The target is a DUF488 domain-containing protein from Actinomycetes.

Target sequence: MTQKHQVQVRRAYDDPAQNDGTRILVDRIWPRGVSKDKAELDDWLKELAPSSDLRKWYSHDPDKFEEFSRRYRDELKDDDHAEAFKQLKEYAKKGKLTLITASKRDDISDATVLKHVLDGKNSN

Starting minibinder: SVYDAVKRLNRIFAYYWKRASKGQIDRLHEIFNYYLARVEEAAERGDVEGLRRLYRQAIADFDELMRSGNQ

Predicted structure:
Amino acid sequence: MTQKHQVQVRRAYDDPAQNDGTRILVDRIWPRGVSKDKAELDDWLKELAPSSDLRKWYSHDPDKFEEFSRRYRDELKDDDHAEAFKQLKEYAKKGKLTLITASKRDDISDATVLKHVLDGKNSN
Amino acid sequence: SVYDAVKRLNRIFAYYWKRASKGQIDRLHEIFNYYLARVEEAAERGDVEGLRRLYRQAIADFDELMRSGNQ
């Protein structure tokens, strides 16, 4: 039986909301000026972040977002990402999940790809 | 690059972050922020030996913190 997940993306610098549920930082680099307690972060799954090569190639270029999404979905299956992605799925099963990122363009960030995967949307 | 130098400090920090107790987390962030500023400055200067010293010092300070909480 497939469960529906409530997953959202919020920026690390936005104030936490009481209805955010579980708040998971998904960036590789800890955001400047953020503390775990003030940001109300429940975990940091930095191993979810795209590989360095993929990040450098992508550079948050909107024209590349669709190809980035396809390549990043493939990375989530590899040995470097699989355990962290499993942990993320466990959080999503427990209740509402808020993915936290410092990305300025969160709509084309890796966090948004993670949200789409957890929502059950296909990459194609 | 400055990004790569910061990424290495973040890898060190993440190891201790996952293992720190609630009572250690504030001090852990203080240590991280102290070394972050210095790693950024050294990386901007291209000071490779300075970076190596900073990483060793950061690990030593994190290890010392963890000893106080892991008894």

All structures here are computed, and every effect on binding is estimated from those models rather than measured.

## Variant 1: p.Tyr3Pro, p.Lys7Glu, p.Ala14Ile, p.Leu36Met

In the binder's first helix, Tyr3 rests against target Ile29 and hydrogen-bonds to Arg55, Lys7 touches target Arg28, Ile29 and Ser52, and Ala14 meets target Trp44 and Lys46. Leu36, in the second helix, grazes target Arg32.

Replacing all four makes predicted binding far weaker, with no reliable placement on the target. Proline may disturb the helix or isoleucine may crowd the interface, but the effects cannot be separated. The starting design remains the incumbent, the best so far and the base for the next variant.

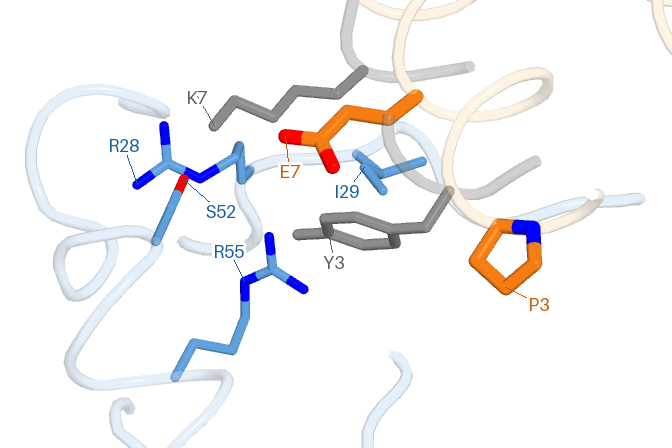
Replacements p.Lys7Glu and p.Tyr3Pro near target Arg28, Ile29, Ser52 and Arg55, with old side chains gray, new ones orange and target residues blue. Only one of the repeated predictions is pictured each time, with dashes for its possible hydrogen bonds; the discussion ignores those that don't recur across predictions.

## Variant 2: p.Asn10Tyr

The binder's Asn10, in the first helix, contacts target Ile29 and hydrogen-bonds to the backbone of Trp30. Tyrosine is predicted to impair binding severely. No dependable complex emerges, perhaps because a large ring cannot fit where the short amide reaches the backbone.

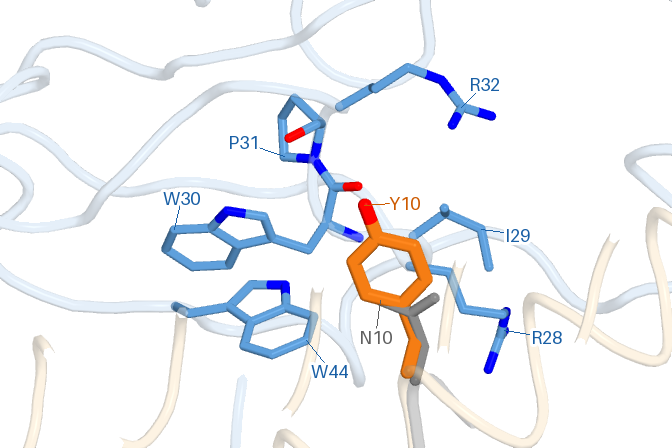
Replacement p.Asn10Tyr, overlaid on the incumbent's pose near target Ile29, Trp30 and Trp44.

## Variant 3: p.Lys18Trp

Further along that helix, Lys18 forms a salt bridge with target Asp43 and a hydrogen bond to the Trp44 backbone. With tryptophan, predicted binding is much weaker and the binder's position uncertain. A rigid, neutral ring probably cannot substitute for lysine's flexible reach and positive tip.

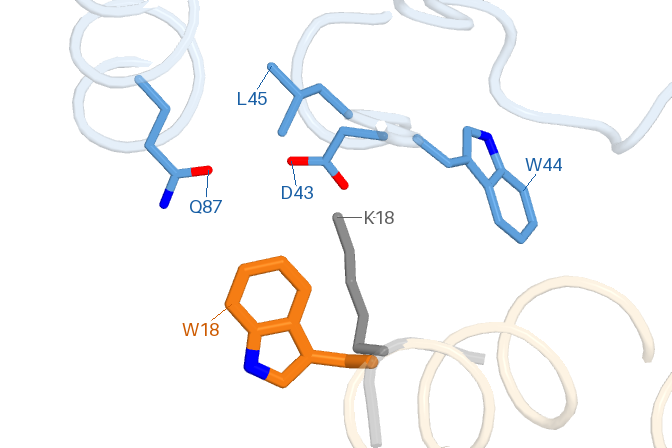
Replacement p.Lys18Trp, overlaid on the incumbent's pose beside target Asp43 and Trp44.

## Variant 4: p.Tyr3Phe

This replacement removes only the hydroxyl of binder Tyr3, which touches target Ile29 and hydrogen-bonds to Arg55. Predicted binding is far weaker, and the model finds no convincing arrangement. The starting design may depend on that hydrogen bond, though there are no trustworthy new contacts to confirm it.

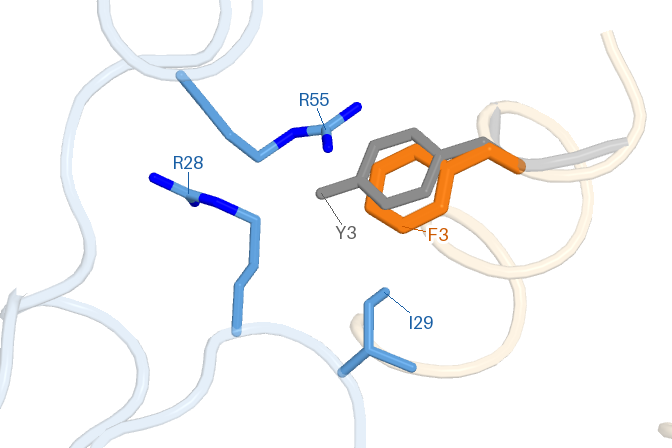
Replacement p.Tyr3Phe, overlaid on the incumbent's pose near target Arg28, Ile29 and Arg55.

## Variant 5: p.Lys7Glu

Binder Lys7 lies against target Ile29 and hydrogen-bonds to Ser52, with its positive charge close to that of Arg28. Reversing the charge is predicted to improve binding greatly, and this variant becomes the incumbent.

Glu7 still touches target Arg28 and Ile29, and trades the hydrogen bond for a salt bridge with Lys46. The likely gain is that repulsion becomes attraction. Variant 1 contains the same replacement, so its other changes apparently mask the benefit.

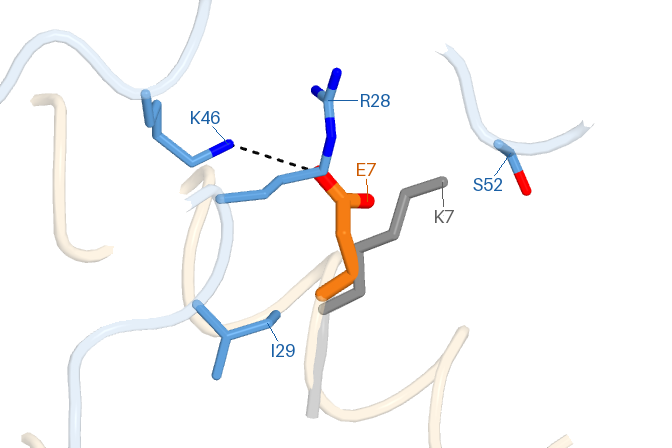
Replacement p.Lys7Glu among target Arg28, Ile29, Lys46 and Ser52.

## Variant 6: p.Tyr3Glu

With Glu7 in place, binder Tyr3 still contacts target Ile29 and hydrogen-bonds to Arg55. Glutamate here gives weaker predicted binding. It forms a salt bridge with Arg55 but leaves Ile29, suggesting that the charge pair does not repay the lost packing in this background.

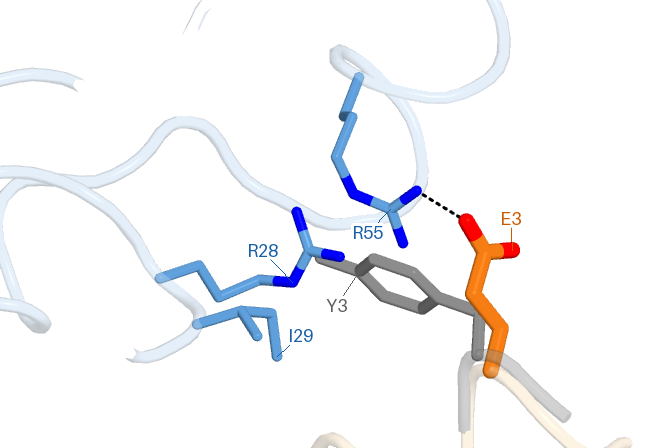
Replacement p.Tyr3Glu beside target Arg28, Ile29 and Arg55.

## Variant 7: p.His29Met

His29, in the binder's second helix, leans on target Trp30. Methionine is predicted to impair binding sharply. It also touches Trp30, while binder Trp17 exchanges contact with target Lys36 for Leu41. Histidine's flat, polar ring may fit better, but these modest shifts do not explain so large a loss.

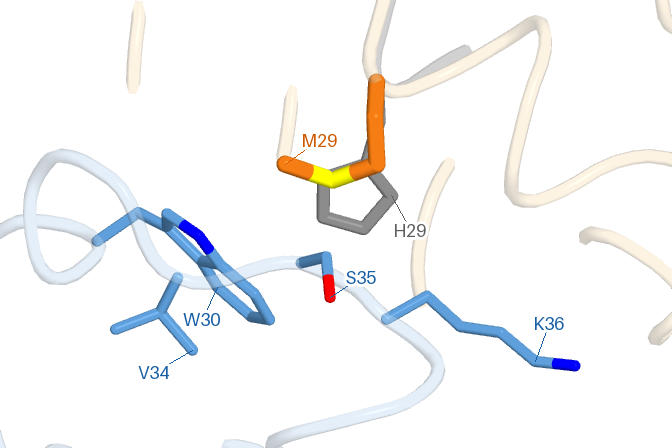
Replacement p.His29Met near target Trp30, Val34, Ser35 and Lys36.

## Variant 8: p.Glu7Tyr

The incumbent's Glu7 sits against target Arg28 and Ile29 and pairs with Lys46. Predicted binding is much weaker with tyrosine. The packing survives but the salt bridge does not, which points to charge as the valuable feature here.

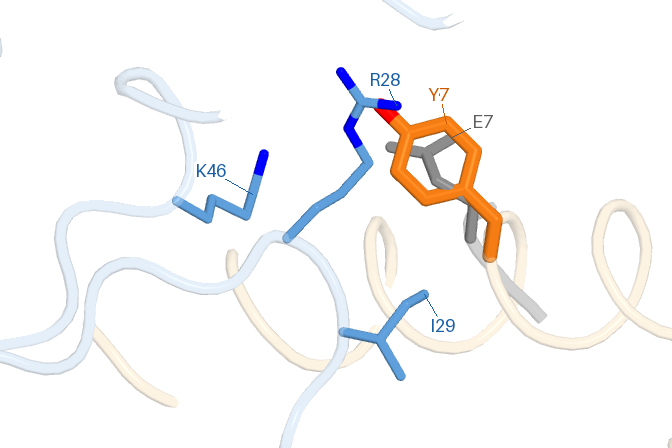
Replacement p.Glu7Tyr with target Arg28, Ile29 and Lys46.

## Variant 9: p.Val6Arg, p.Asn10Asp, p.Ala14Glu, p.Leu36Tyr

In the binder's first helix, Val6 and Asn10 touch target Ile29, Asn10 bonds to the target's Trp30 backbone, and Ala14 faces target Trp44 and Lys46. Binder Leu36 brushes target Arg32.

Together the replacements make predicted binding far weaker, leaving no credible pose. Three introduce charges at packed positions, where shedding water could be costly, but none can be blamed individually.

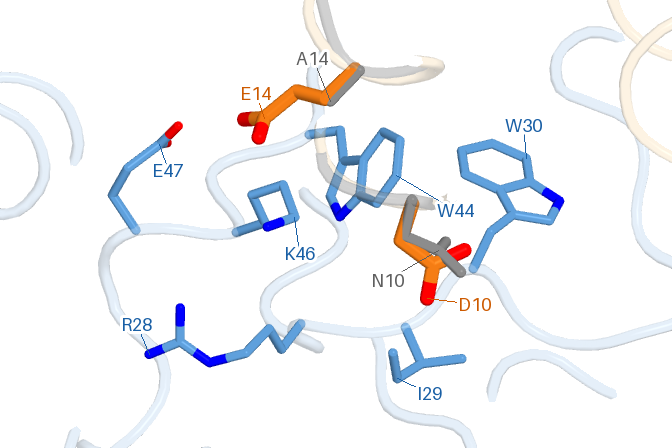
Replacements p.Asn10Asp and p.Ala14Glu, overlaid on the incumbent's pose near target Ile29, Trp30, Trp44 and Lys46.

## Variant 10: p.Glu7Gln

Glutamine keeps roughly the shape of binder Glu7 while neutralizing the group that pairs with target Lys46. The change is predicted to impair binding greatly, and the binder cannot be placed reliably. Alongside lysine and tyrosine, this result argues that position 7 needs a negative charge.

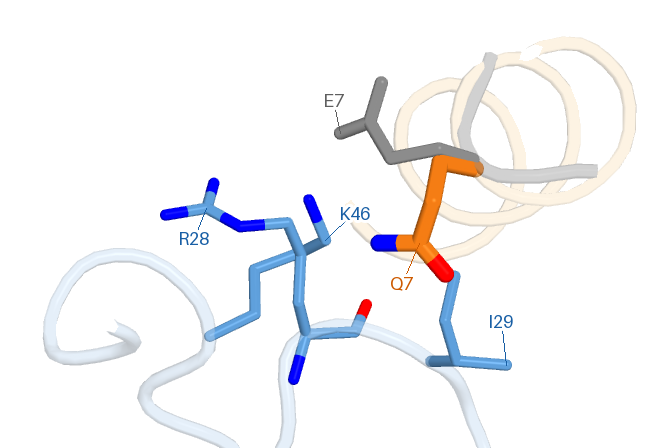
Replacement p.Glu7Gln, overlaid on the incumbent's pose beside target Arg28, Ile29 and Lys46.

## Variant 11: p.Lys22Arg

Lys22, in the binder's second helix, has no persistent contact with the target. Arginine makes predicted binding weaker. It finds no lasting partner either, so the contacts leave this result unexplained.

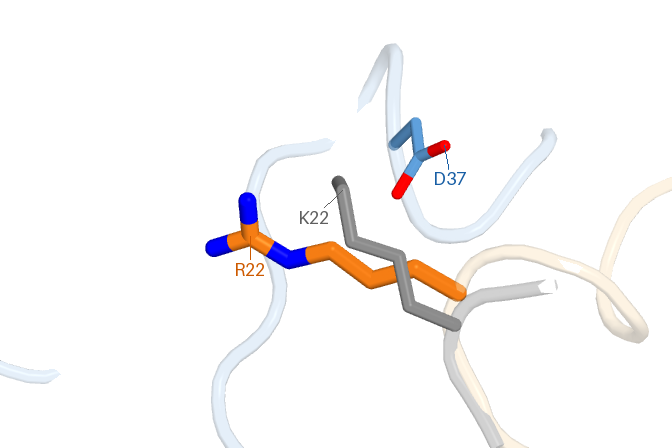
Replacement p.Lys22Arg, shown with target Asp37.

## Variant 12: p.Tyr3Asp, p.Arg11Asp, p.Arg53Lys, p.Arg56Lys

On the binder's first helix, Tyr3 engages target Ile29 and Arg55, and Arg11 just reaches target Lys46. Binder Arg53 and Arg56, in the third helix, have no regular target partners. Predicted binding is about the same with all four replaced, so the incumbent stays.

Asp11 forms salt bridges with target Arg28 and Lys46, and binder Asn10 gains a hydrogen bond to the Arg28 backbone. Meanwhile, Asp3 and the new lysines make no stable contact, and binder Val6 loses target Ile29. Gains and losses may cancel.

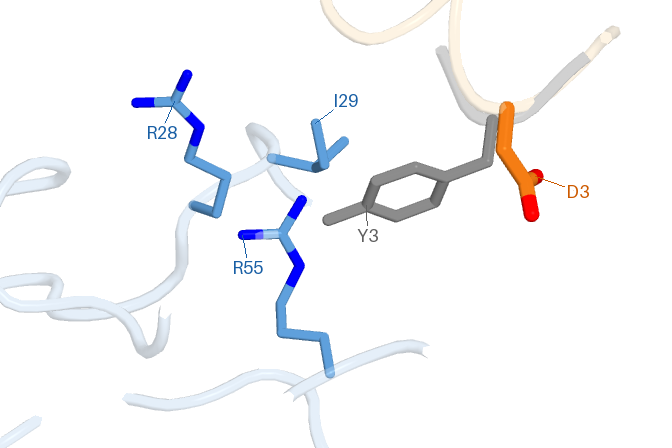
Replacement p.Tyr3Asp, shown with target Arg28, Ile29 and Arg55.

## Variant 13: p.Tyr3Ile

A branched, nonpolar side chain replaces binder Tyr3, the partner of target Ile29 and Arg55. This is predicted to impair binding. Ile3 only skims Arg55, losing both the hydrogen bond and the Ile29 contact, so hydrophobicity alone seems insufficient.

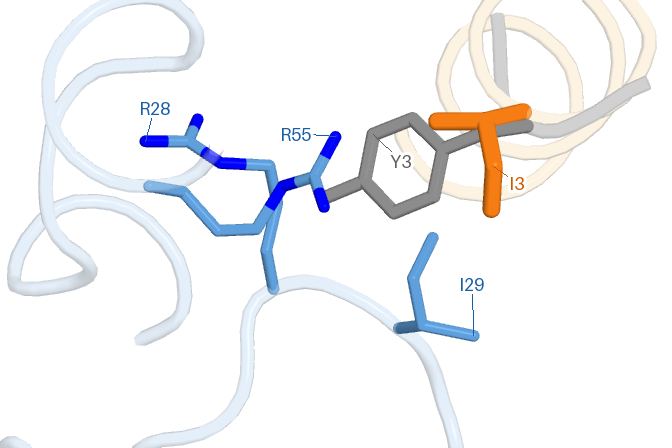
Replacement p.Tyr3Ile near target Arg28, Ile29 and Arg55.

## Variant 14: p.Arg11Asp, p.Asp26Lys, p.Arg45Lys, p.Glu64Lys

Binder Arg11 grazes target Lys46, while Asp26, in the second helix, sits near the like-charged target Asp37. Binder Arg45 and Glu64, in the second and third helices, lack steady target contacts. Predicted binding is essentially unchanged, and the replacements are not kept.

Asp11 again bridges target Arg28 and Lys46, while none of the new lysines engages the target. Binder Asp4 pairs with target Lys56, binder Glu7 pairs with target Arg55, and binder Trp17 gains a backbone hydrogen bond to target Lys36. Why these additions bring no net benefit is unclear from the contacts.

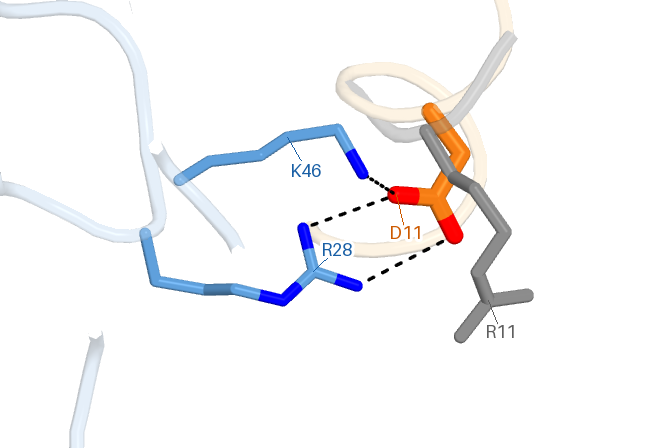
Replacement p.Arg11Asp with target Arg28 and Lys46.

## Variant 15: p.Arg11Asp, p.Ala20Val, p.Asp26Pro, p.Phe32Tyr

Binder Arg11 and Asp26 lie near target Lys46 and Asp37, respectively. Ala20, in a binder loop, has no consistent partner, and Phe32, in the second helix, rests on target Trp30. Predicted binding is stronger, and all four replacements join Glu7 in the new incumbent.

Asp11 pairs with target Arg28 and Lys46, Val20 brushes target Lys36, Tyr32 keeps target Trp30, and Pro26 makes no lasting contact. The Asp4 and Trp17 gains of variant 14 recur, and binder Glu7 hydrogen-bonds to target Ser52. Better charge matching may help, but variant 14 also adds Asp11 and removes Asp26 without benefit, so the credit belongs to the combination.

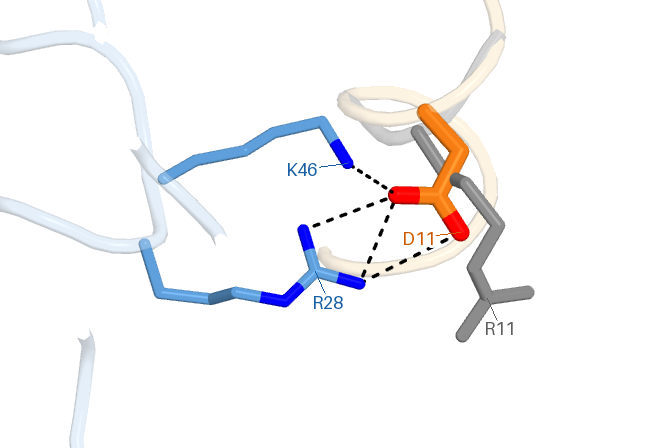
Replacement p.Arg11Asp beside target Arg28 and Lys46.

## Variant 16: p.Tyr3Glu

In the new incumbent, Tyr3 touches target Ile29 and Arg55 without a hydrogen bond. Glutamate leaves predicted binding about level and is not adopted. Glu3 forms a salt bridge with Arg55, while binder Glu7 loses its bond to target Ser52. The contrast with variant 6 suggests that added contacts elsewhere make the tyrosine less important.

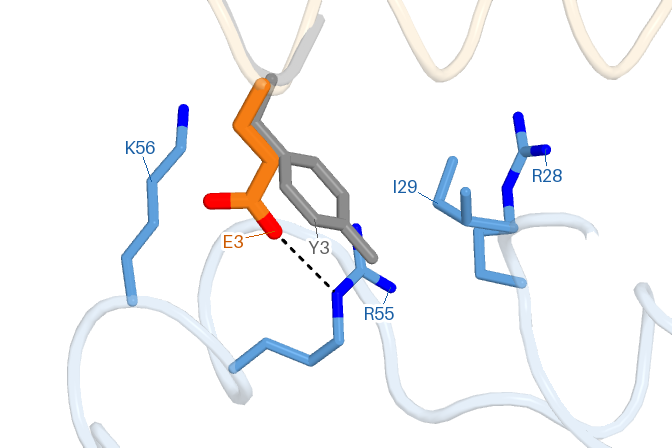
Replacement p.Tyr3Glu near target Arg28, Ile29, Arg55 and Lys56.

## Variant 17: p.Tyr3Asp

The shorter acid now replaces binder Tyr3 at its contact with target Ile29 and Arg55. Predicted binding hardly changes, and the incumbent stands. Asp3 only grazes target Lys56, binder Asn10 picks up target Trp44, and binder Glu7 loses its bond to target Ser52. The rest of this interface appears able to compensate for a light contact at position 3.

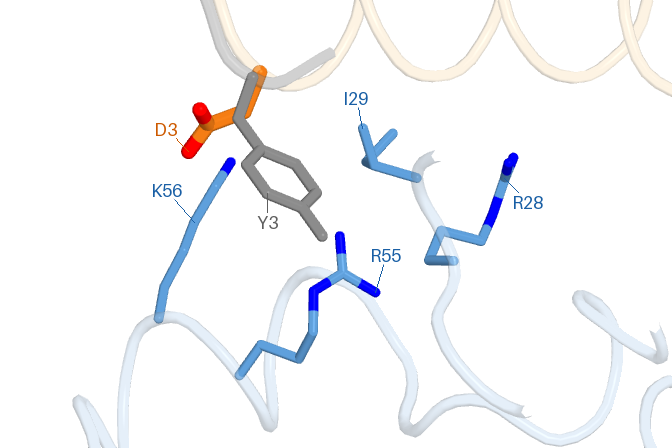
Replacement p.Tyr3Asp near target Arg28, Ile29, Arg55 and Lys56.

## What this target wants

The best design is variant 15, carrying p.Lys7Glu, p.Arg11Asp, p.Ala20Val, p.Asp26Pro and p.Phe32Tyr. Its predicted binding is far stronger than the starting design's, and its interface is modelled with confidence.

Final sequence: SVYDAVERLNDIFAYYWKRVSKGQIPRLHEIYNYYLARVEEAAERGDVEGLRRLYRQAIADFDELMRSGNQ

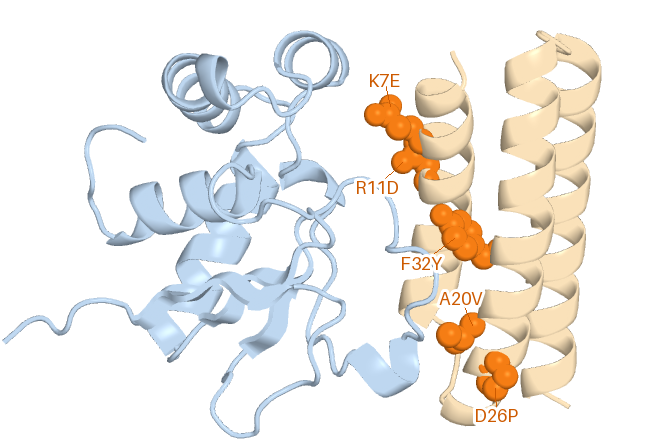
The final complex, with the target pale blue, the binder pale orange and side chains that differ from the start as orange spheres.

The predictions favor acidic residues along the binder's first helix, facing target Arg28, Lys46 and Lys56. Glu7 has the clearest support, since lysine, glutamine and tyrosine all fare far worse. Binder Asp4 and Asp11 add salt bridges, although neither is tested alone. Elsewhere, binder Lys18 offers a positive charge to target Asp43, and binder Glu40 a negative one to target Arg32.

Between these charges, the models favor close packing over target Ile29, Trp30 and Trp44. The binder supplies small side chains at Val6 and Ala14, a hydrogen-bonding amide at Asn10, and rings at Phe13, Trp17, His29 and Tyr32. Nothing tried at position 3 beats tyrosine, though acids are tolerated in the final background.

The predictions disfavor losing the negative charge at binder position 7, placing a bulky aromatic at 10 or 18, and swapping His29 for methionine. Even a conservative replacement such as p.Tyr3Phe or p.Lys22Arg can weaken predicted binding, so each is best judged in the design that will carry it.